Biochemist: What is the target, and which two sequences do we start from?

Structural biologist: It is a peptidylamidoglycolate lyase from Erythrobacteraceae, possibly one domain of it. Enzymes of this class complete the C-terminal amidation of peptides by releasing glyoxylate. The binder is a 64-residue helical miniprotein.

Target: MKRIAVLAALALTACSGQTKPEDAPRAEVDGNWAEIPEGVAWGEVSAVDTDSHGHIFVLQRAGRDWKEPFPSDPIDDPVVFMFARNGKLLGRWGAGETVMPHGLSIDDTDNIWITDVQREQVLRFSHDGTLEMTIGARGRSDDVPDHFGRPTDVAFGRDTVFVADGYANSRIAVFDRQGNFLSQWGHEGSGAGGLAVPHSVAVKDGKVYVADRENRRIKMFSEGGRLLETYNTPGYPYAVKPLGQGYFVSVEGRDASDREGAIVRVWRPDGTIERILDASGEGPTKGHDLAIGGDGTIYLADPEGKRVLTFELAQTTEDE

Starting binder: MSPELEREMDEVFDRVGLTPEQREAAKHIIARFARHPAHWRRLGEAERRASGERVARAIRRDMN

Predicted structure:
Amino acid sequence: MKRIAVLAALALTACSGQTKPEDAPRAEVDGNWAEIPEGVAWGEVSAVDTDSHGHIFVLQRAGRDWKEPFPSDPIDDPVVFMFARNGKLLGRWGAGETVMPHGLSIDDTDNIWITDVQREQVLRFSHDGTLEMTIGARGRSDDVPDHFGRPTDVAFGRDTVFVADGYANSRIAVFDRQGNFLSQWGHEGSGAGGLAVPHSVAVKDGKVYVADRENRRIKMFSEGGRLLETYNTPGYPYAVKPLGQGYFVSVEGRDASDREGAIVRVWRPDGTIERILDASGEGPTKGHDLAIGGDGTIYLADPEGKRVLTFELAQTTEDE
Amino acid sequence: MSPELEREMDEVFDRVGLTPEQREAAKHIIARFARHPAHWRRLGEAERRASGERVARAIRRDMN
């Protein structure tokens, strides 16, 4: 199912612009979509993405918790799980490769890119899990241009790689596909030119979308780093993904009162809200990352619930 | 990080309630911001404290 069909369905079922987060309709979420083998216990699920064949890749931390101080040894268990659309497990890998994995993004040749905030690297894997390239200096946290300070996410232009170098450097760093540094923009701050924990980056149609998390806004840039638009969010946006034709979706993993949750917003190109959904599952939920399947299914990475939540953006909301 | 900045940030860290390990992570990050002197020199005390608060809250409350 194509993104244009999803946008058309959302336009037909959109809530009015008066819907507030506390009044958001609850999405019909499925917290049991992933068929995890008996004897395997997922940890914090930090990221999710889809490949060109509609497989869903899930990044999870096994027994490793996000807690300072971060350990230096790799996670011994597989951290990457690949699923069919129906939740059947097709493969898993990555044991021994990552220390504190955070972001996962799949490029147009189906290579898997992972950010690791303790390795201080961006790692590129083949589709079947062979480590092929790294950017950054392992274990070295600093502001040298081709090093990192706890990188959060990665996205792709035609010939470029954009890294949200989010926790310590407050920048977007740009590389070619061979890992050579090209340019960067951003600095820590709340002003128009600043970023505070850029947590998610995505690219569509020459536009770079950044979840400027601690400033509670989404910024849209040209691929050269020129600020084009700012979209203020009531809560803290953890991820943003473009839908095409200027539409995009975001998830707020914390609300304005710092409470964890999963408020999902569909944005029109003019910055107004097309739709708002509460995508929380049973029990604790933190909307950390999301992916959009070709059939309109949203896959939501929930590190608190240690799961993937699934739901449809195209669900009707008229007097349900 | 300068002694003056460290005292300012210790006040922020006390208010946010960071553990000793979280303080070390936050100090490392803030010291990096102070190495951007053109931007940093333009900040007043209030904006430096706000920057420190954003870092401290991100470290304390964020599991990711």
């Amino acid at each position: 199912m194509k993104r244009i069909a999803v946008l058309a369905a959302l336009a037909l079922t959109a809530c009015s612009g008066q819907t507030k987060p506390e009044d958001a309709p609850r999405a019909e979420v499925d917290g049991n979509w992933a068929e995890i083998p008996e004897g395997v216990a997922w940890g914090e699920v930090s990221a999710v993405d889809t490949d060109s064949h509609g497989h869903i890749f899930v990044l999870q931390r096994a027994g490793r918790d996000w807690k300072e101080p971060f350990p230096s040894d790799p996670i011994d268990d597989p951290v990457v799980f690949m699923f069919a659309r129906n939740g059947k497990l097709l493969g898993r890998w990555g044991a021994g490769e990552t220390v504190m994995p955070h972001g996962l993004s799949i490029d147009d040749t189906d290579n898997i890119w992972i950010t690791d905030v303790q390795r201080e690297q961006v790692l590129r894997f083949s589709h079947d899990g062979t480590l092929e390239m790294t950017i950054g200096a392992r274990g070295r946290s600093d502001d040298v241009p081709d090093h990192f300070g706890r990188p959060t996410d990665v996205a792709f232009g035609r010939d470029t790689v954009f890294v949200a170098d989010g926790y310590a450097n407050s920048r977007i760093a740009v590389f070619d596909r061979q890992g050579n540094f090209l340019s960067q923009w951003g600095h820590e701050g709340s002003g128009a030119g600043g970023l505070a924990v850029p947590h998610s980056v995505a690219v569509k149609d020459g536009k770079v979308y950044v979840a400027d998390r601690e400033n509670r806004r989404i910024k849209m840039f040209s691929e050269g780093g020129r600020l084009l638009e700012t979209y203020n969010t009531p809560g803290y946006p953890y991820a943003v993904k473009p839908l095409g034709q200027g539409y995009f979706v975001s998830v707020e993993g914390r609300d304005a009162s710092d409470r964890e949750g999963a408020i999902v917003r569909v944005w029109r190109p003019d910055g107004t809200i097309e739709r708002i959904l509460d995508a929380s599952g049973e029990g604790p939920t933190k909307g950390h990352d999301l992916a959009i399947g070709g059939d309109g299914t949203i896959y939501l990475a929930d590190p608190e619930g240690k799961r993937v939540l699934t739901f449809e953006l195209a669900q009707t909301t008229e007097d349900e | 990080m300068s002694p003056e900045l460290e005292r300012e940030m210790d006040e922020v860290f006390d208010r946010v309630g960071l553990t000793p390990e979280q303080r070390e992570a936050a100090k490392h990050i803030i010291a990096r911001f102070a190495r951007h002197p053109a931007h940093w020199r333009r900040l007043g005390e209030a904006e430096r404290r706000a920057s420190g608060e954003r870092v401290a809250r991100a470290i304390r409350r964020d599991m990711n």

Biochemist: What does the site look like, and how does the starting binder sit on it?

Structural biologist: The site is polar and mixed in charge. Target Glu68, Asp142, Asp143, Glu188, Glu214 and Asp258 are acidic; Arg150, Arg213, Arg254 and Lys286 are basic. Binder helix 2 lies along Glu68, Ser141 to Asp143 and Ala168, helix 3 meets His187 and Glu188, and helix 4 runs from Glu188 to Asp258. There, binder Arg54 pairs with target Glu188, and binder Asp62 with Arg213 and Lys286. Every structure and outcome we discuss is computed; none of these binders has been made or tested.

Biochemist: The first variant carries H28L, I59Y and M63H. In the parent, His28 grazes target Ser141, Ile59 lightly meets Glu68 and Arg150, and Met63 brushes Trp66. What happens?

Structural biologist: The three swaps together are predicted to weaken binding, so the parent stays. The variant's pose is too uncertain to read new contacts. The old ones were slight, and they don't explain the loss or single out a swap.

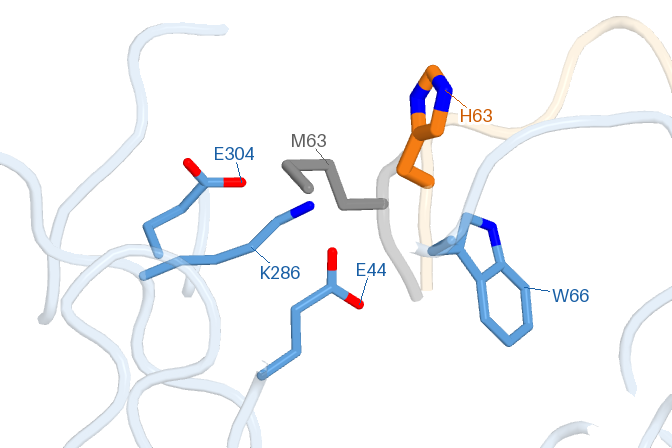
Binder M63H near target Glu44, Trp66, Lys286 and Glu304, with the old side chain gray, the new one orange and the target's residues blue. Each close-up shows one of several predicted models, with close polar atoms joined by dashes; only those that persist from model to model count as bonds in the text.

Biochemist: Next is E47Y, on helix 4. Glu47 has no lasting contact with the target. Does an aromatic ring there change anything?

Structural biologist: The modelled interaction gets weaker, and the parent is kept. Tyr47 has no reliably placed contacts, and since Glu47 had none either, the contacts leave the result unexplained.

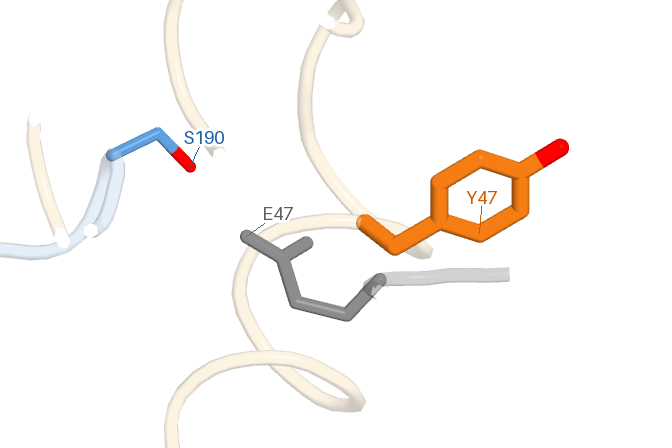
Binder E47Y near target Ser190, with the variant laid onto the earlier design's pose.

Biochemist: Now R32D, F33Y and I59V. Arg32 hydrogen-bonds to target Ser141 and Asn169 and lies against Asp142 and Asp143. Phe33 packs on Glu188, and Ile59 only grazes Glu68 and Arg150.

Structural biologist: This trio is predicted to weaken binding, and again the parent stays. No dependable pose shows what the new residues touch. A plausible inference is that Asp32 brings negative charge towards Asp142 and Asp143, but the swaps came together, so its share is unknown.

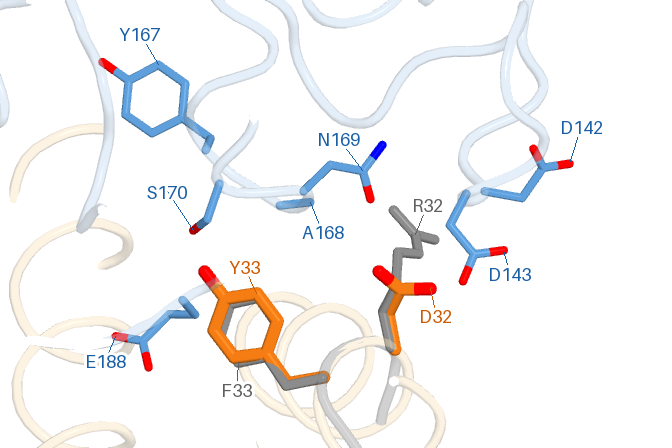
Binder R32D and F33Y near target Asp142, Asp143, Tyr167, Ala168, Asn169, Ser170 and Glu188, with the variant laid onto the earlier design's pose.

Biochemist: H36N and P37S come at the end of helix 2. His36 lightly touches target Asp143, while Pro37 has no steady contact.

Structural biologist: The pair is predicted to strengthen binding, and it becomes the new parent. Asn36 now packs on Asp143, and Ser37 remains free of the target. Elsewhere, binder Phe33 gains packing on Asn169, while Asp62 loses a hydrogen bond to Tyr167. The smaller, polar Asn36 may suit the space beside Asp143, though the two swaps aren't separated.

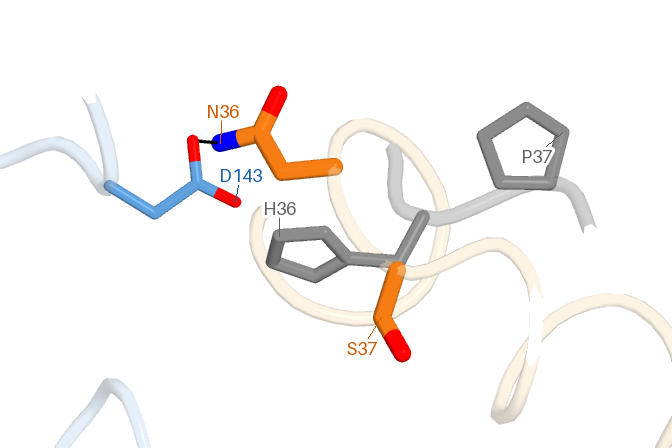
Binder H36N and P37S near target Asp143, with the old binder laid onto the new pose.

Biochemist: On that parent, consider Q22E, R32H and R61V. Gln22 is free of the target. Arg32 hydrogen-bonds to Ser141 and packs on Ser141 and Ala168. Arg61 packs on Asp258 and Arg254, the latter of like charge.

Structural biologist: The modelled interaction gets stronger, and all three swaps are carried forward. His32 keeps the packing and hydrogen-bonds to Asn169 and the backbone of Ala168. Val61 still packs on Arg254 and Asp258, and Glu22 just grazes Glu68. Binder Asp62 also gains contact with Arg213 and Tyr238, including a hydrogen bond to the tyrosine. Removing Arg61's positive charge from beside Arg254 may help, but no swap can claim the gain alone.

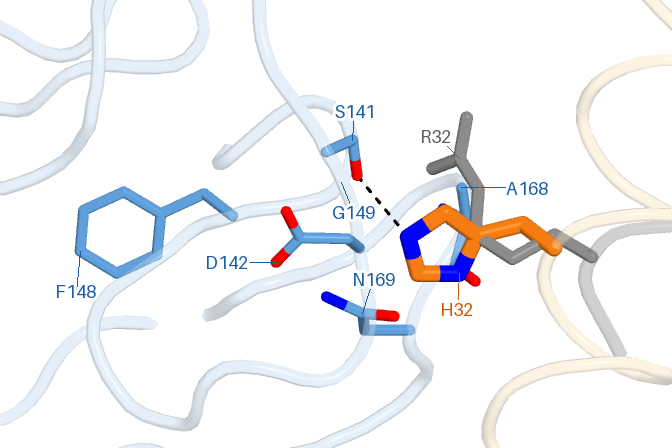
Binder R32H near target Ser141, Asp142, Phe148, Gly149, Ala168 and Asn169.

Biochemist: What about F33N with N64W? Phe33 packs on target Ala168, Asn169, Ser170 and Glu188. Asn64, the binder's last residue, hydrogen-bonds to target Arg61 and packs on Trp66, His288 and Pro303. Its backbone also hydrogen-bonds to His102, Tyr167, His199, Arg213 and His288.

Structural biologist: Binding is predicted to weaken greatly, so the parent is unchanged. The new contacts can't be read with confidence. Trp64 is much bulkier than asparagine and may fit poorly among so many neighbors, but F33N could equally be responsible.

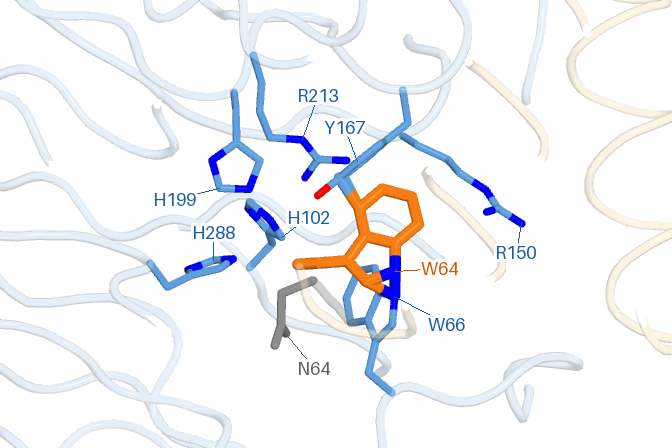
Binder N64W near target Trp66, His102, Arg150, Tyr167, His199, Arg213 and His288.

Biochemist: Then R54N and N64Y. Arg54 forms a salt bridge with target Glu188, and Asn64 has the same crowded surroundings as before.

Structural biologist: A large predicted weakening, and the parent holds. The model settles on no clear arrangement for either new residue. Asn54 lacks the positive charge that paired with Glu188, a likely cost, though N64Y clouds the comparison.

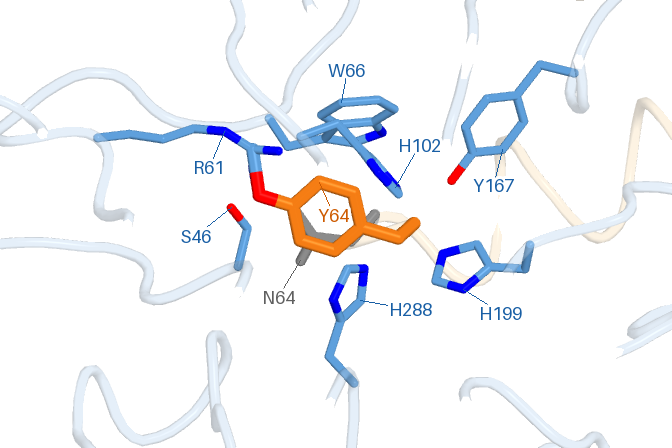
Binder N64Y near target Ser46, Arg61, Trp66, His102, Tyr167, His199 and His288.

Biochemist: The next variant has F33H, H39Q and A58M. Phe33 has its packing from Ala168 to Glu188, His39 packs on and hydrogen-bonds to His187, and Ala58 packs on Glu214.

Structural biologist: The modelled interaction becomes far weaker, and the parent remains. Its new contacts are unresolved. His33 is more polar than phenylalanine, which may cost packing, but the trio doesn't show which swap matters most.

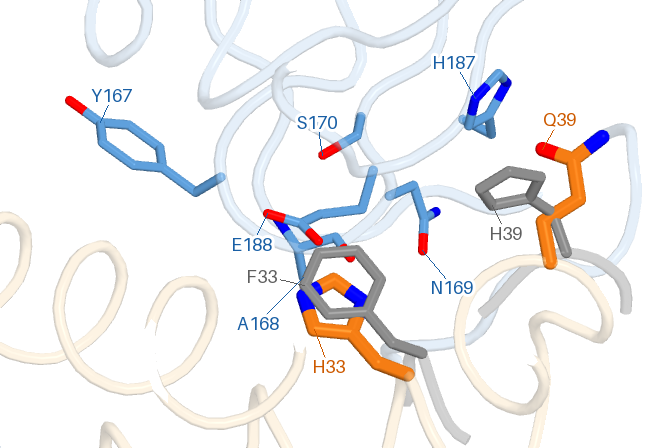
Binder F33H and H39Q near target Tyr167, Ala168, Asn169, Ser170, His187 and Glu188.

Biochemist: Take H32T, H39D and A58K. His32 packs on Ser141 and Ala168 and hydrogen-bonds to Asn169 and Ala168's backbone. His39 and Ala58 have the contacts just described.

Structural biologist: This too is predicted to weaken binding by a wide margin; the parent is retained. No trustworthy new contacts emerge. Thr32 is smaller than histidine and may not keep all its contacts, though the other two swaps could contribute.

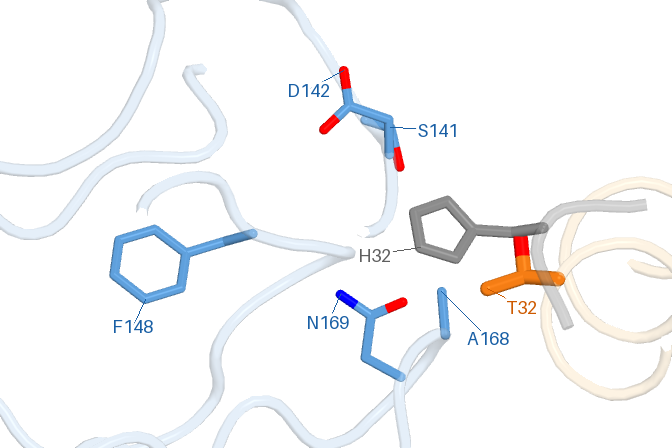
Binder H32T near target Ser141, Asp142, Phe148, Ala168 and Asn169.

Biochemist: Now F33N by itself, with Phe33 still packed on Ala168, Asn169, Ser170 and Glu188.

Structural biologist: That single swap is predicted to weaken binding greatly, and the parent stays. Asn33 has no reliable pose, but here the effect belongs to position 33 alone. Asparagine is smaller and more polar, so lost nonpolar packing is the likely reason.

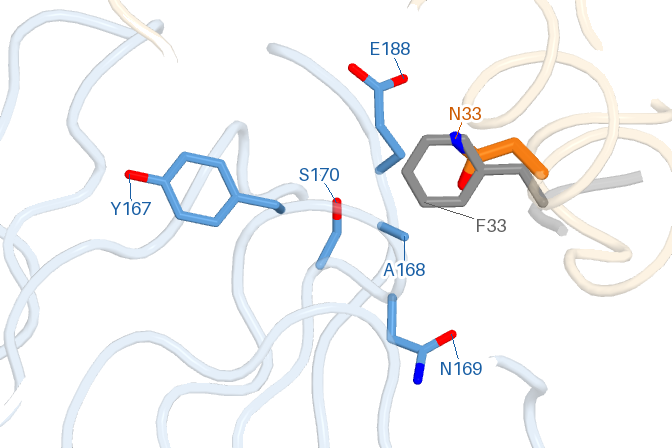
Binder F33N near target Tyr167, Ala168, Asn169, Ser170 and Glu188.

Biochemist: V61I is also a single swap. Val61 packs on target Arg254 and Asp258. What does a slightly larger side chain do?

Structural biologist: It is predicted to weaken binding, so valine is kept. Ile61 packs on Asp258 but no longer on Arg254. Meanwhile, binder Asp62 gains a salt bridge with Arg254, and Asn64 a hydrogen bond to His288. Those gains don't rescue the variant; perhaps the extra bulk fits less well.

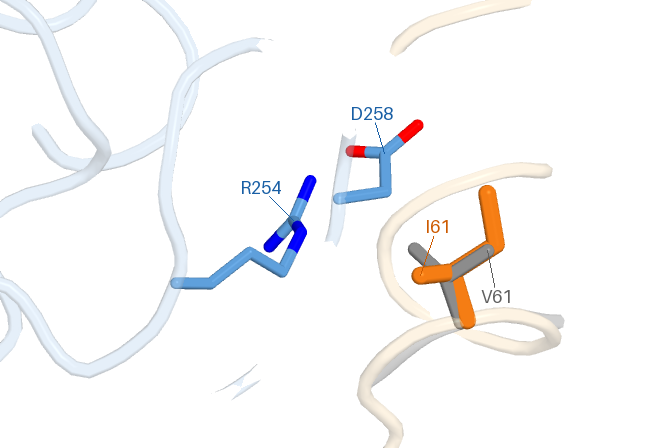
Binder V61I near target Arg254 and Asp258.

Biochemist: H28V stands alone as well. In this parent, His28 has no steady contact with the target.

Structural biologist: H28V is predicted to strengthen binding by a large margin and becomes the new parent. Val28 grazes Arg150, and neighboring Ile29 now packs on it. Yet Ile29 loses Ala168, Phe33 loses Asn169, and Asp62 loses its packing on Arg213. A nonpolar side chain may suit this spot better than histidine, but the contacts don't account for so large a gain.

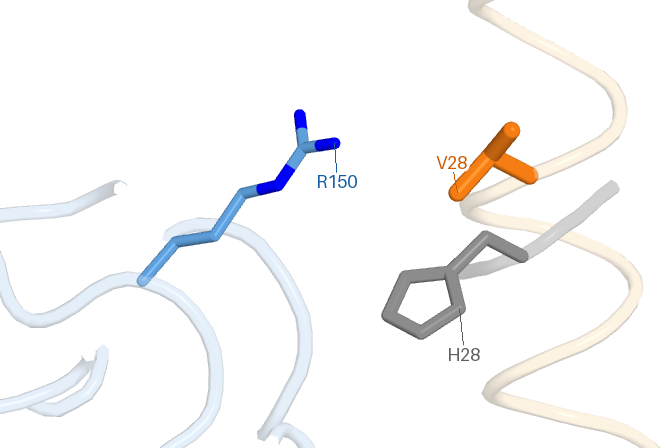
Binder H28V near target Arg150.

Biochemist: On this parent, A25Q comes with R54Y. Ala25 packs on Glu68; Arg54 pairs with Glu188 and packs on Glu214.

Structural biologist: The pair is predicted to weaken binding greatly, leaving the parent in place. Neither new side chain is placed with confidence. Tyr54 carries no positive charge to offset Glu188 and Glu214, which may hurt, but A25Q isn't ruled out.

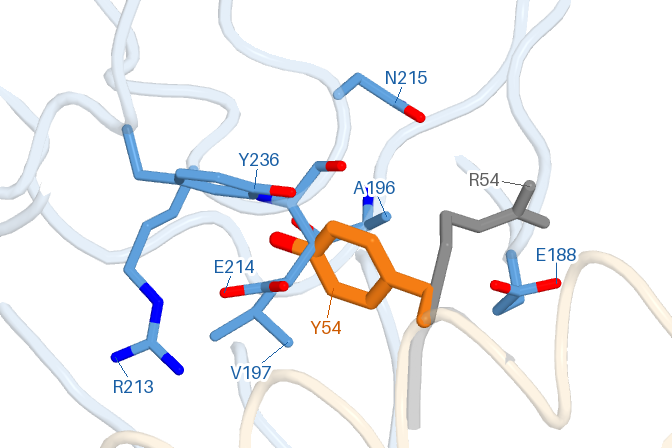
Binder R54Y near target Glu188, Ala196, Val197, Arg213, Glu214, Asn215 and Tyr236, with the variant laid onto the earlier design's pose.

Biochemist: And H39M, R54K and D62S? His39 packs on His187, Arg54 has the acidic partners just named, and Asp62 forms salt bridges with Arg213 and Lys286.

Structural biologist: The modelled interaction is far weaker, and the parent is not replaced. The new contacts remain unclear. Lys54 keeps its positive charge, whereas Ser62 loses the negative charge facing Arg213 and Lys286. That loss is a reasonable suspect, but not an isolated one.

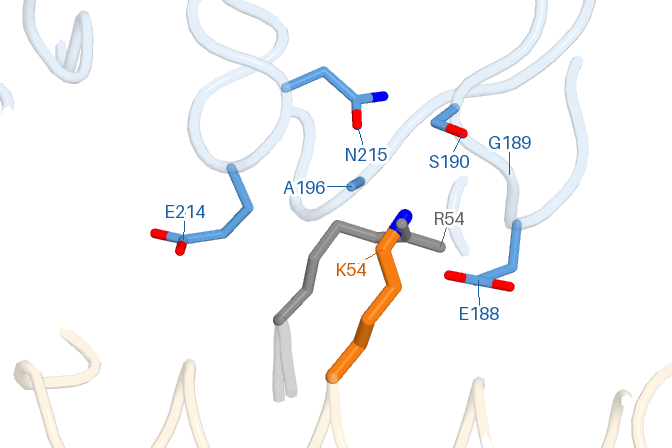
Binder R54K near target Glu188, Gly189, Ser190, Ala196, Glu214 and Asn215.

Biochemist: Which design is best overall?

Structural biologist: The parent that gained H28V. It is predicted to bind far more strongly than the starting design, and its modelled interface is confident.

Final binder: MSPELEREMDEVFDRVGLTPEEREAAKVIIAHFARNSAHWRRLGEAERRASGERVARAIRVDMN

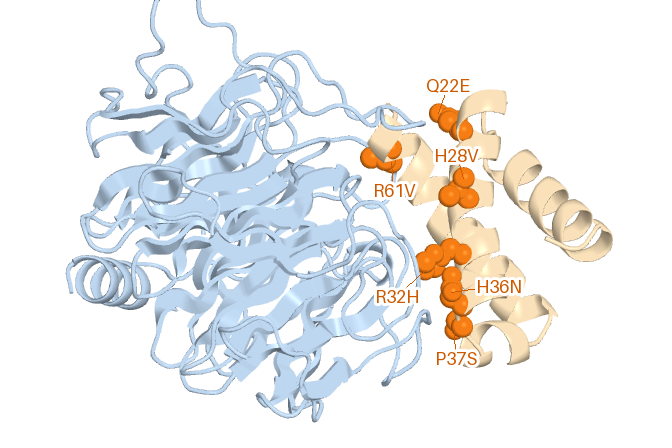
The whole final complex, with the target pale blue, the binder pale orange, and the side chains that differ from the start shown as orange spheres.

Biochemist: So what does this target want from a binder?

Structural biologist: The predictions favor a nonpolar aromatic at binder position 33, against target Ala168 and Glu188. Phe33 has the clearest support, because F33N alone is costly; avoid polar replacements there. They also favor valine at 28, near Arg150, over histidine, and valine at 61, beside Arg254 and Asp258, over the larger isoleucine.

Other positions call for more caution. His32 joins Ala168 and Asn169, and Asn36 meets Asp143, but both arrived in groups of swaps. Arg54 facing Glu188 and Glu214, and Asp62 facing Arg213 and Lys286, make sense as opposite charges. Keep them, along with His39 against His187, small Ala58 against Glu214, and Asn64 at the chain's end: every variant that changed any of these is predicted to be far weaker, though always in combination. In the final model, Arg57 and Arg60 also pair with Asp258, but neither was varied.

Above all, match charge to the local partner, and don't assume that a bigger side chain or a residue without contacts is free to change: E47Y is predicted to weaken binding even though Glu47 touches nothing steadily.